Recognition of MafB by a nanobody

A glutamate stood out on one helix of the target, the bacterial protein MafB: a negative charge with a lysine one turn behind it and a leucine one turn ahead. The binder was a nanobody of 120 residues. All structures and binding effects described here were computed, and none was measured.

Target sequence: MPEKTVVNQPVGLGSTGRTIPNNLNEKLAMEQALSNPAVGRSLDIPMTDSRWPASDGWVKMSQNINGIEIHYLRNTNTGAVDDFKFK

Starting nanobody: QVQLQESGGGLVQPGGSLRLSCAASGSSFSENVYGWYRQAPGKQREQVATITSVVTTNYADSVKGRFTISRDNAKNTVYLQMNSLKPEDTAVYYCNALYYNEGGKIKQSWGQGTQVTVSS

Numbering runs sequentially along each chain, not by an antibody scheme. That glutamate, target E31, met binder V33 of CDR1 and T52 and S53 of CDR2. Binder T50 and N58, also in CDR2, reached target S35 and N36, while framework residues Q44 and Q47 hydrogen-bonded to the target backbone. CDR3 covered target M30 and L34 on the helix and T19 and I20 on a loop. Every substitution was made in the binder, starting from the running best.

With T52A, V54F, Y100H and I106V, predicted binding weakened sharply. The original side chains had rested against target E31, L28, the T19 loop and the M30/L34 pair, respectively. The mutant could not be placed reliably on the target, so the loss could not be traced to any one substitution.

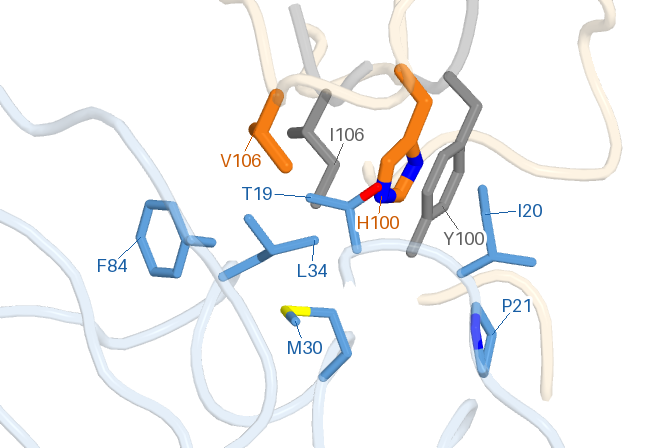
I106V and Y100H near target T19, I20, M30 and L34, with old side chains gray, new ones orange and target residues blue. These views use one predicted model apiece and draw its polar contacts as dashes; the text counts only contacts that most of the models share.

For T50N with S53F, computed binding was lower. Binder N50 still touched target S35 but lacked the threonine's hydrogen bond to its backbone. Binder F53 lay against target E31, where serine had hydrogen-bonded to both K27 and E31, and the nanobody shifted. Trading polar bonds for a nonpolar ring beside charged residues was a plausible cost.

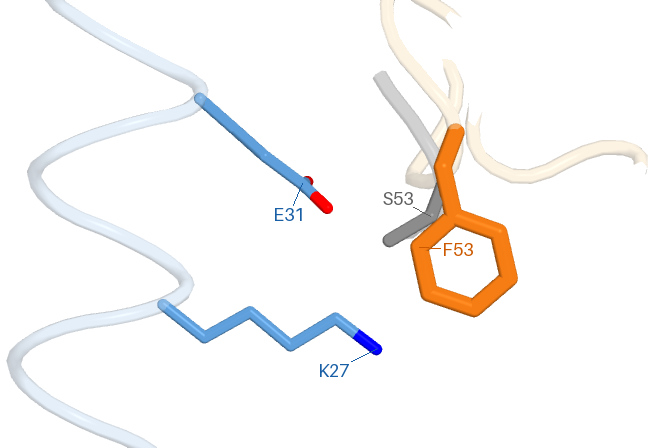
S53F beside target K27 and E31.

For the V33K and N58H mutant, predicted affinity fell steeply. Binder V33 had touched target E31 and S35, and binder N58 had touched N36. A lysine might have been expected to pair with the glutamate, but no dependable complex emerged. Its length may have been awkward there, although the histidine could equally have been responsible.

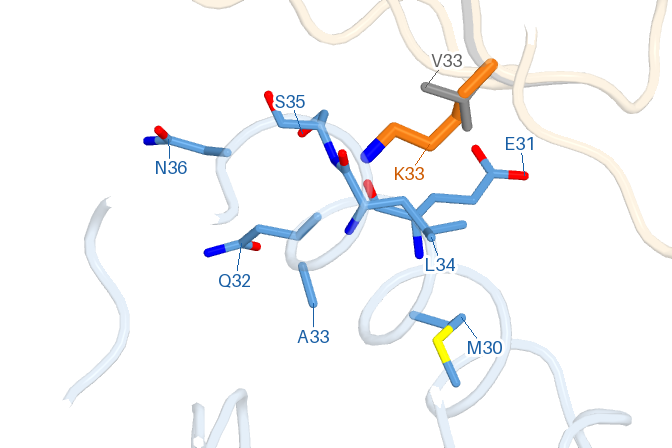
V33K, laid onto the earlier pose, beside target E31, L34 and S35.

The mutant carrying S53G and G104K was predicted to enhance affinity and became the running best. Binder G53 gave up the serine's hydrogen bonds and only grazed target E31. In CDR3, K104 kept the backbone bond to target T19 and added contact with I20, while binder V33, L98 and I106 gained target L34, V81 and F84, respectively. Broader nonpolar contact may have outweighed the lost bonds.

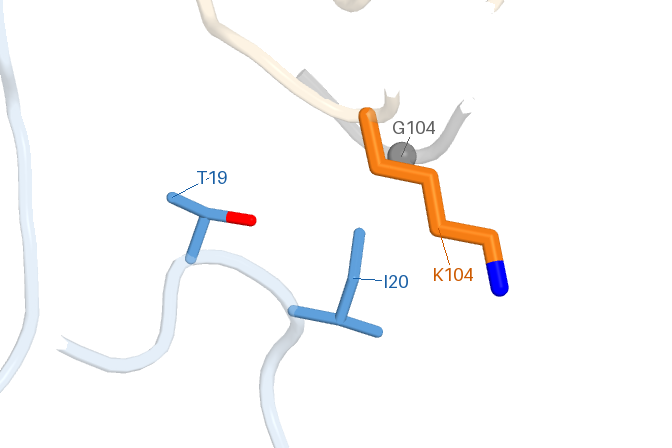
G104K beside target T19 and I20.

Together, G53S, L98F, E102S and G103D were expected to strengthen the complex greatly, and all were carried forward alongside K104. The restored serine bonded to target E31 through both side chain and backbone. Binder F98 reached target F84 as well as L34 and V81, suggesting that an aromatic ring filled this hydrophobic patch better than leucine. Binder I106 exchanged L34 and F84 for target T19. Neither S102 nor D103 held a lasting contact, and no single substitution could be credited.

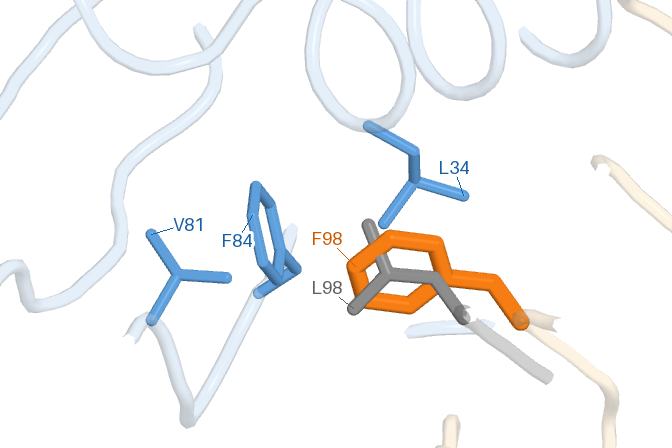
L98F among target L34, V81 and F84.

With V33Q and Y100T, modelled binding weakened severely. Binder Q33 touched target L34 and S35 in place of E31. The tyrosine had covered target T19 and I20 and hydrogen-bonded to the T19 backbone, whereas threonine merely brushed them. It also has a hydroxyl, but probably lacked the reach to use it.

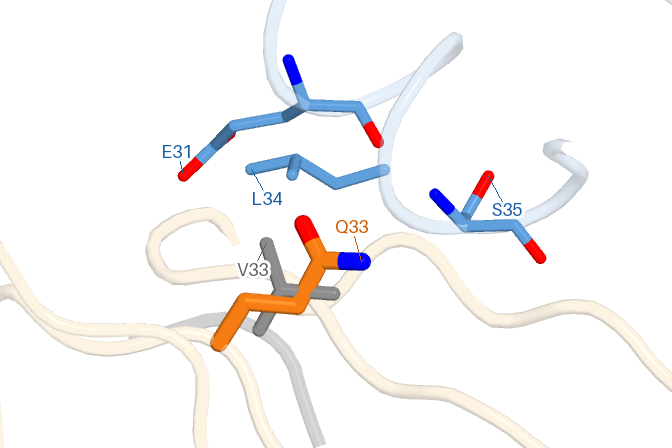
V33Q beside target E31, L34 and S35.

For S53R, N58Y, F98R and K104H, predicted binding was much lower. Binder R53 formed a salt bridge with target E31 but brought its positive charge close to K27. Binder R98 bonded to the backbone of target L34 while abandoning V81 and F84, and binder Q108 lost a hydrogen bond to the V81 backbone. Y58 and H104 preserved their predecessors' contacts. Repulsion and a charge in the hydrophobic patch may have overwhelmed the new bonds.

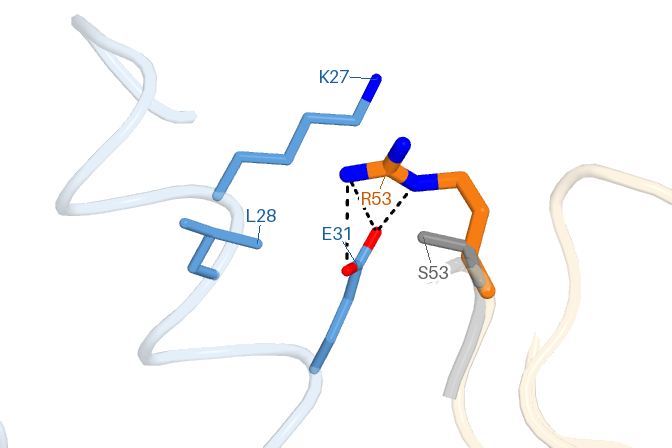
S53R beside target K27, L28 and E31.

For the mutant combining V54A, N58G, F98E and I106L, computed affinity dropped a long way. No trustworthy arrangement was found. The first two substitutions trimmed side chains that had met target L28 and N36, and the last reshaped one lying against T19 and M30. F98E offered a carboxylate to a nonpolar patch, a likely but unproven liability.

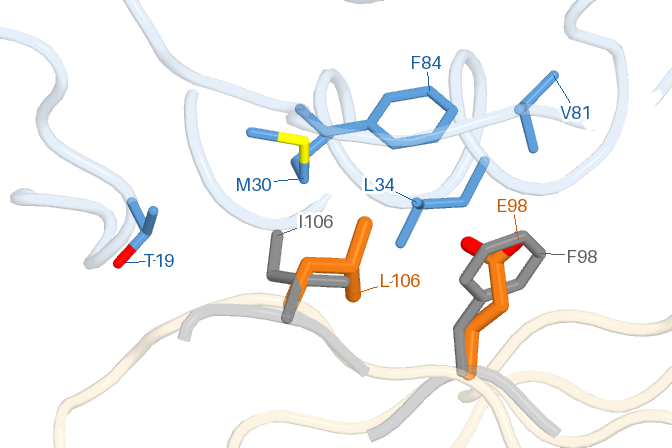
F98E and I106L, laid onto the earlier pose, near target M30, L34, V81 and F84.

The pair Y100W and I106F was predicted to reduce affinity greatly. Binder W100 still bonded to the target T19 backbone, but its ring lay against P21 and M30 instead of T19 and I20. Binder F106 left T19 and M30 for target L34. The nanobody moved, and binder K104 and Q108 lost their hydrogen bonds, suggesting that the larger rings did not fit the original arrangement.

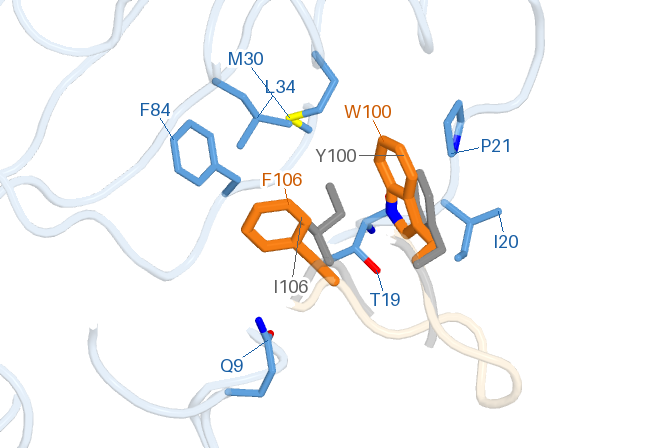
Y100W and I106F near target T19, P21, M30 and L34, with the old binder laid onto the new pose.

The set T50I, T52S, V54A and Y100I was expected to weaken the complex substantially. Both isoleucines lacked the hydroxyls that could bond to the target backbone, at S35 and T19 respectively, and binder A54 scarcely reached target L28. Binder S52 gained a hydrogen bond to target E31, but the nanobody resettled and S53 lost its backbone bond to that residue. One new bond apparently could not repay several losses.

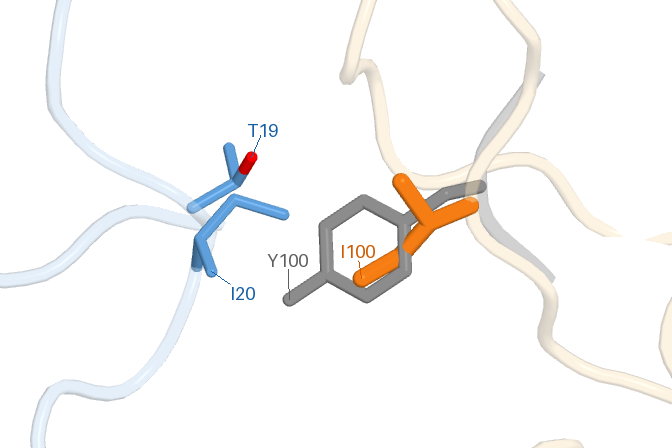
Y100I beside target T19 and I20, with the old binder laid onto the new pose.

With E31K and K104A, predicted binding held about steady, and the running best was retained. The binder's own E31, in CDR1, had formed a salt bridge with target K27; the lysine replacing it only skimmed target E31. Binder A104 kept both the backbone bond to target T19 and the contact with I20. Unless the two effects cancelled, neither the salt bridge nor the long side chain at 104 contributed much.

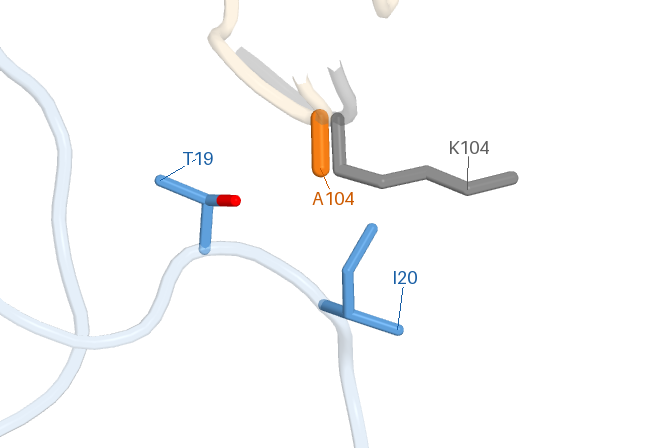
K104A beside target T19 and I20.

For F98I with K104P, modelled binding was lower. Binder I98 retained target L34 but not V81 or F84. Binder P104 still touched target I20, yet the bond to T19 disappeared, as might be expected of a residue with no backbone NH to donate. The nanobody also repositioned, releasing binder Q108 from target V81.

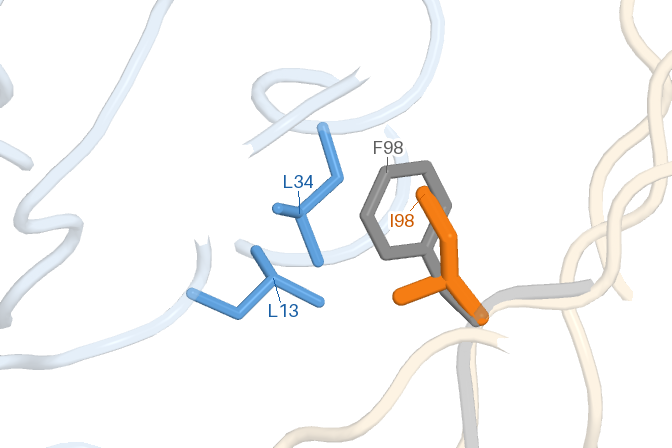
F98I near target L13 and L34, with the old binder laid onto the new pose.

For the V33K, T52R, N58Q and Q108M mutant, predicted affinity fell heavily. Long cationic side chains replaced two compact ones against target E31, the residue facing N36 grew, and methionine could not reproduce the glutamine's bond to the V81 backbone. Crowding at the helix was conceivable, but the modelled complex was too uncertain to show it.

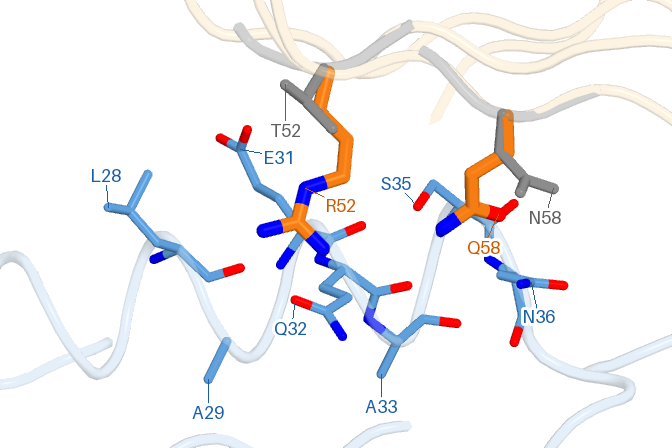
N58Q and T52R, laid onto the earlier pose, near target E31, S35 and N36.

The combination of V33I and Y100G was predicted to be strongly affinity-reducing. Binder I33 kept target E31 and added L34, while G100 made no persistent contact and the nanobody changed position. Stripping the tyrosine from the target's T19 loop seemed the likelier cause.

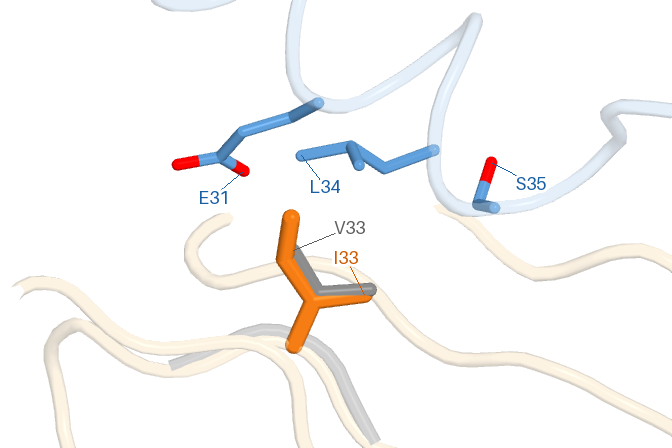
V33I beside target E31, L34 and S35, with the old binder laid onto the new pose.

In combination, V33Y, S53Y, F98M and Y100A were expected to leave the complex far weaker. Two bulky rings replaced small residues facing target E31, while the rings that had served the L34 patch and the T19 loop were removed. With no credible placement of the mutant, these effects could not be separated.

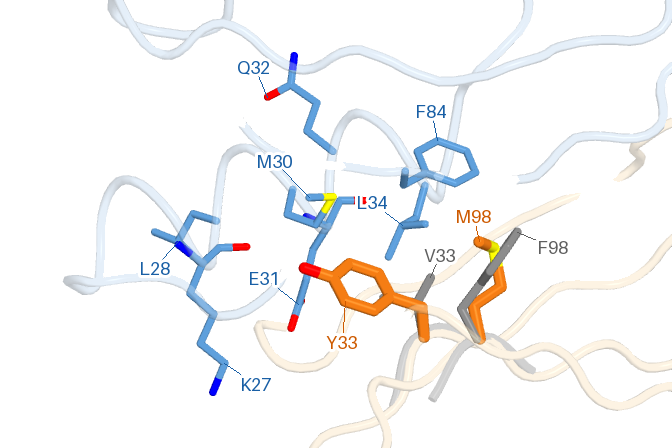
F98M and V33Y, laid onto the earlier pose, near target E31, L34 and F84.

With F98L and Y100G, computed binding weakened drastically. The lost rings had together covered target L34, V81, F84, T19 and I20, and the mutant had no well-defined position. Leucine at 98 had supported a complex in the starting design, which cast more suspicion on the missing tyrosine.

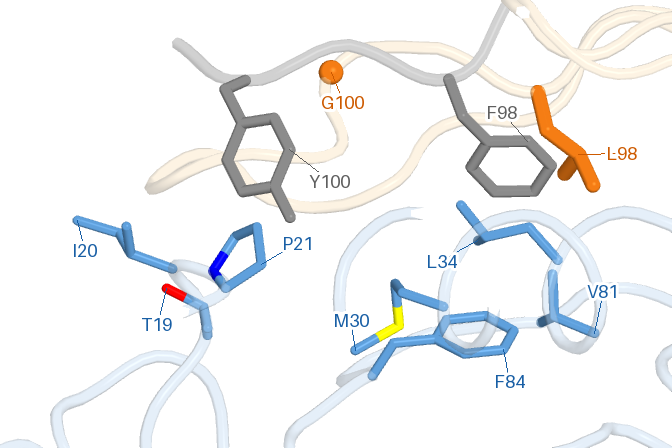
F98L and Y100G near target T19, I20, L34, V81 and F84.

For S28I, F98L, D103G and K104G, predicted binding was far lower. Binder positions 28 and 103 had no stable contact before or after. Binder L98 kept target L34 and V81 but lost F84, and G104 kept its backbone bond to T19 but lost I20. Three substitutions restored starting residues, so the decline plausibly reflected the undoing of earlier gains.

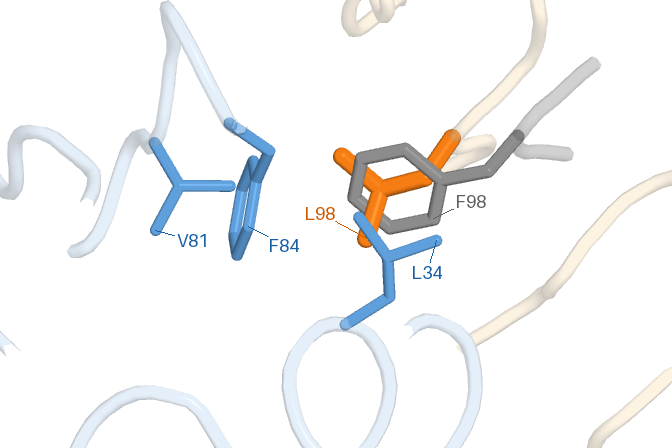
F98L among target L34, V81 and F84.

For the E31L and Y100E mutant, modelled affinity fell markedly. Binder L31 exchanged the salt bridge for contact with target P21, K27, M30 and E31. Binder E100 made only glancing contact with the T19 loop and no hydrogen bond. Since the bridge had earlier appeared dispensable, replacing the ring with a carboxylate was the more probable cause.

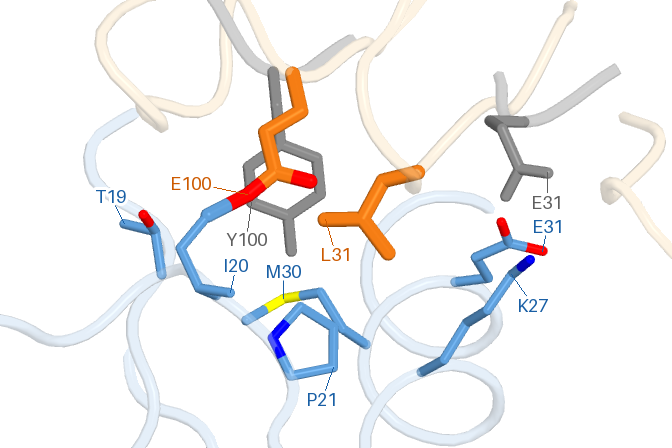
E31L and Y100E near target T19, P21, K27 and M30, with the old binder laid onto the new pose.

The mutant with S53G and Y100N was predicted to lose much affinity. Binder G53 retained only the backbone bond to target E31. Binder N100 hydrogen-bonded to target T19 but no longer covered it or I20. Glycine at 53 had once accompanied an improvement, so the result suggested that a hydrogen bond alone could not stand in for the tyrosine.

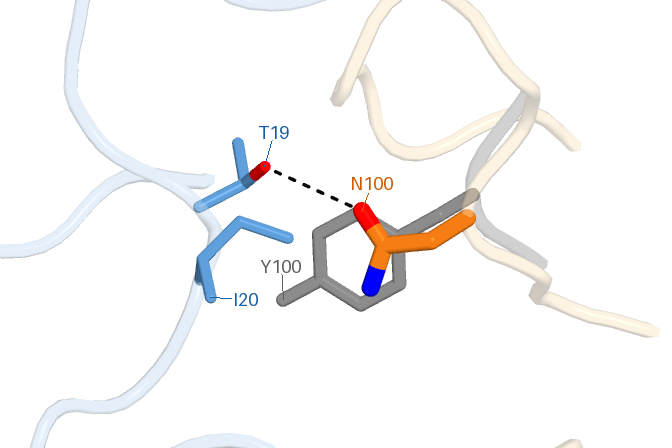
Y100N beside target T19 and I20, with the old binder laid onto the new pose.

The best design overall carried L98F, E102S, G103D and G104K, all in CDR3, with serine restored at 53. Its interface was modelled with confidence, and it was predicted to bind far better than the starting nanobody.

Final nanobody: QVQLQESGGGLVQPGGSLRLSCAASGSSFSENVYGWYRQAPGKQREQVATITSVVTTNYADSVKGRFTISRDNAKNTVYLQMNSLKPEDTAVYYCNAFYYNSDKKIKQSWGQGTQVTVSS

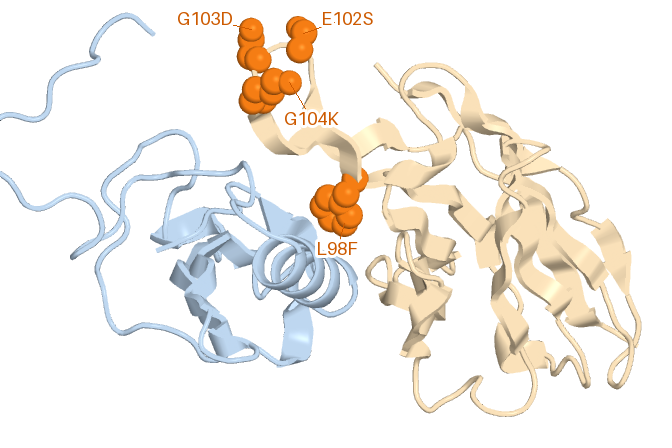
The whole final complex, with the target pale blue, the binder pale orange and side chains that differ from the start as orange spheres.

The predictions favored two aromatic anchors in CDR3: phenylalanine at 98 against target L34, V81 and F84, and tyrosine at 100, covering target T19 and I20 while bonding to the backbone. Every mutant that replaced either fared worse, though always with other substitutions present. Position 104 appeared to need a backbone NH for target T19 and only a small side chain for I20. Binder I106 lay against target T19 and M30, and Q108 bonded to the V81 backbone.

Along the helix, the predictions favored compact residues: valine at binder 33 and 54, threonine at 50 and 52, and serine at 53 to hydrogen-bond with target E31. Binder Q44, Q47 and N58 completed the polar edge. They disfavored mutants with long or bulky side chains at 33, 52 or 53, even positively charged ones, as well as those with charge at 98, proline at 104 or anything but tyrosine at 100.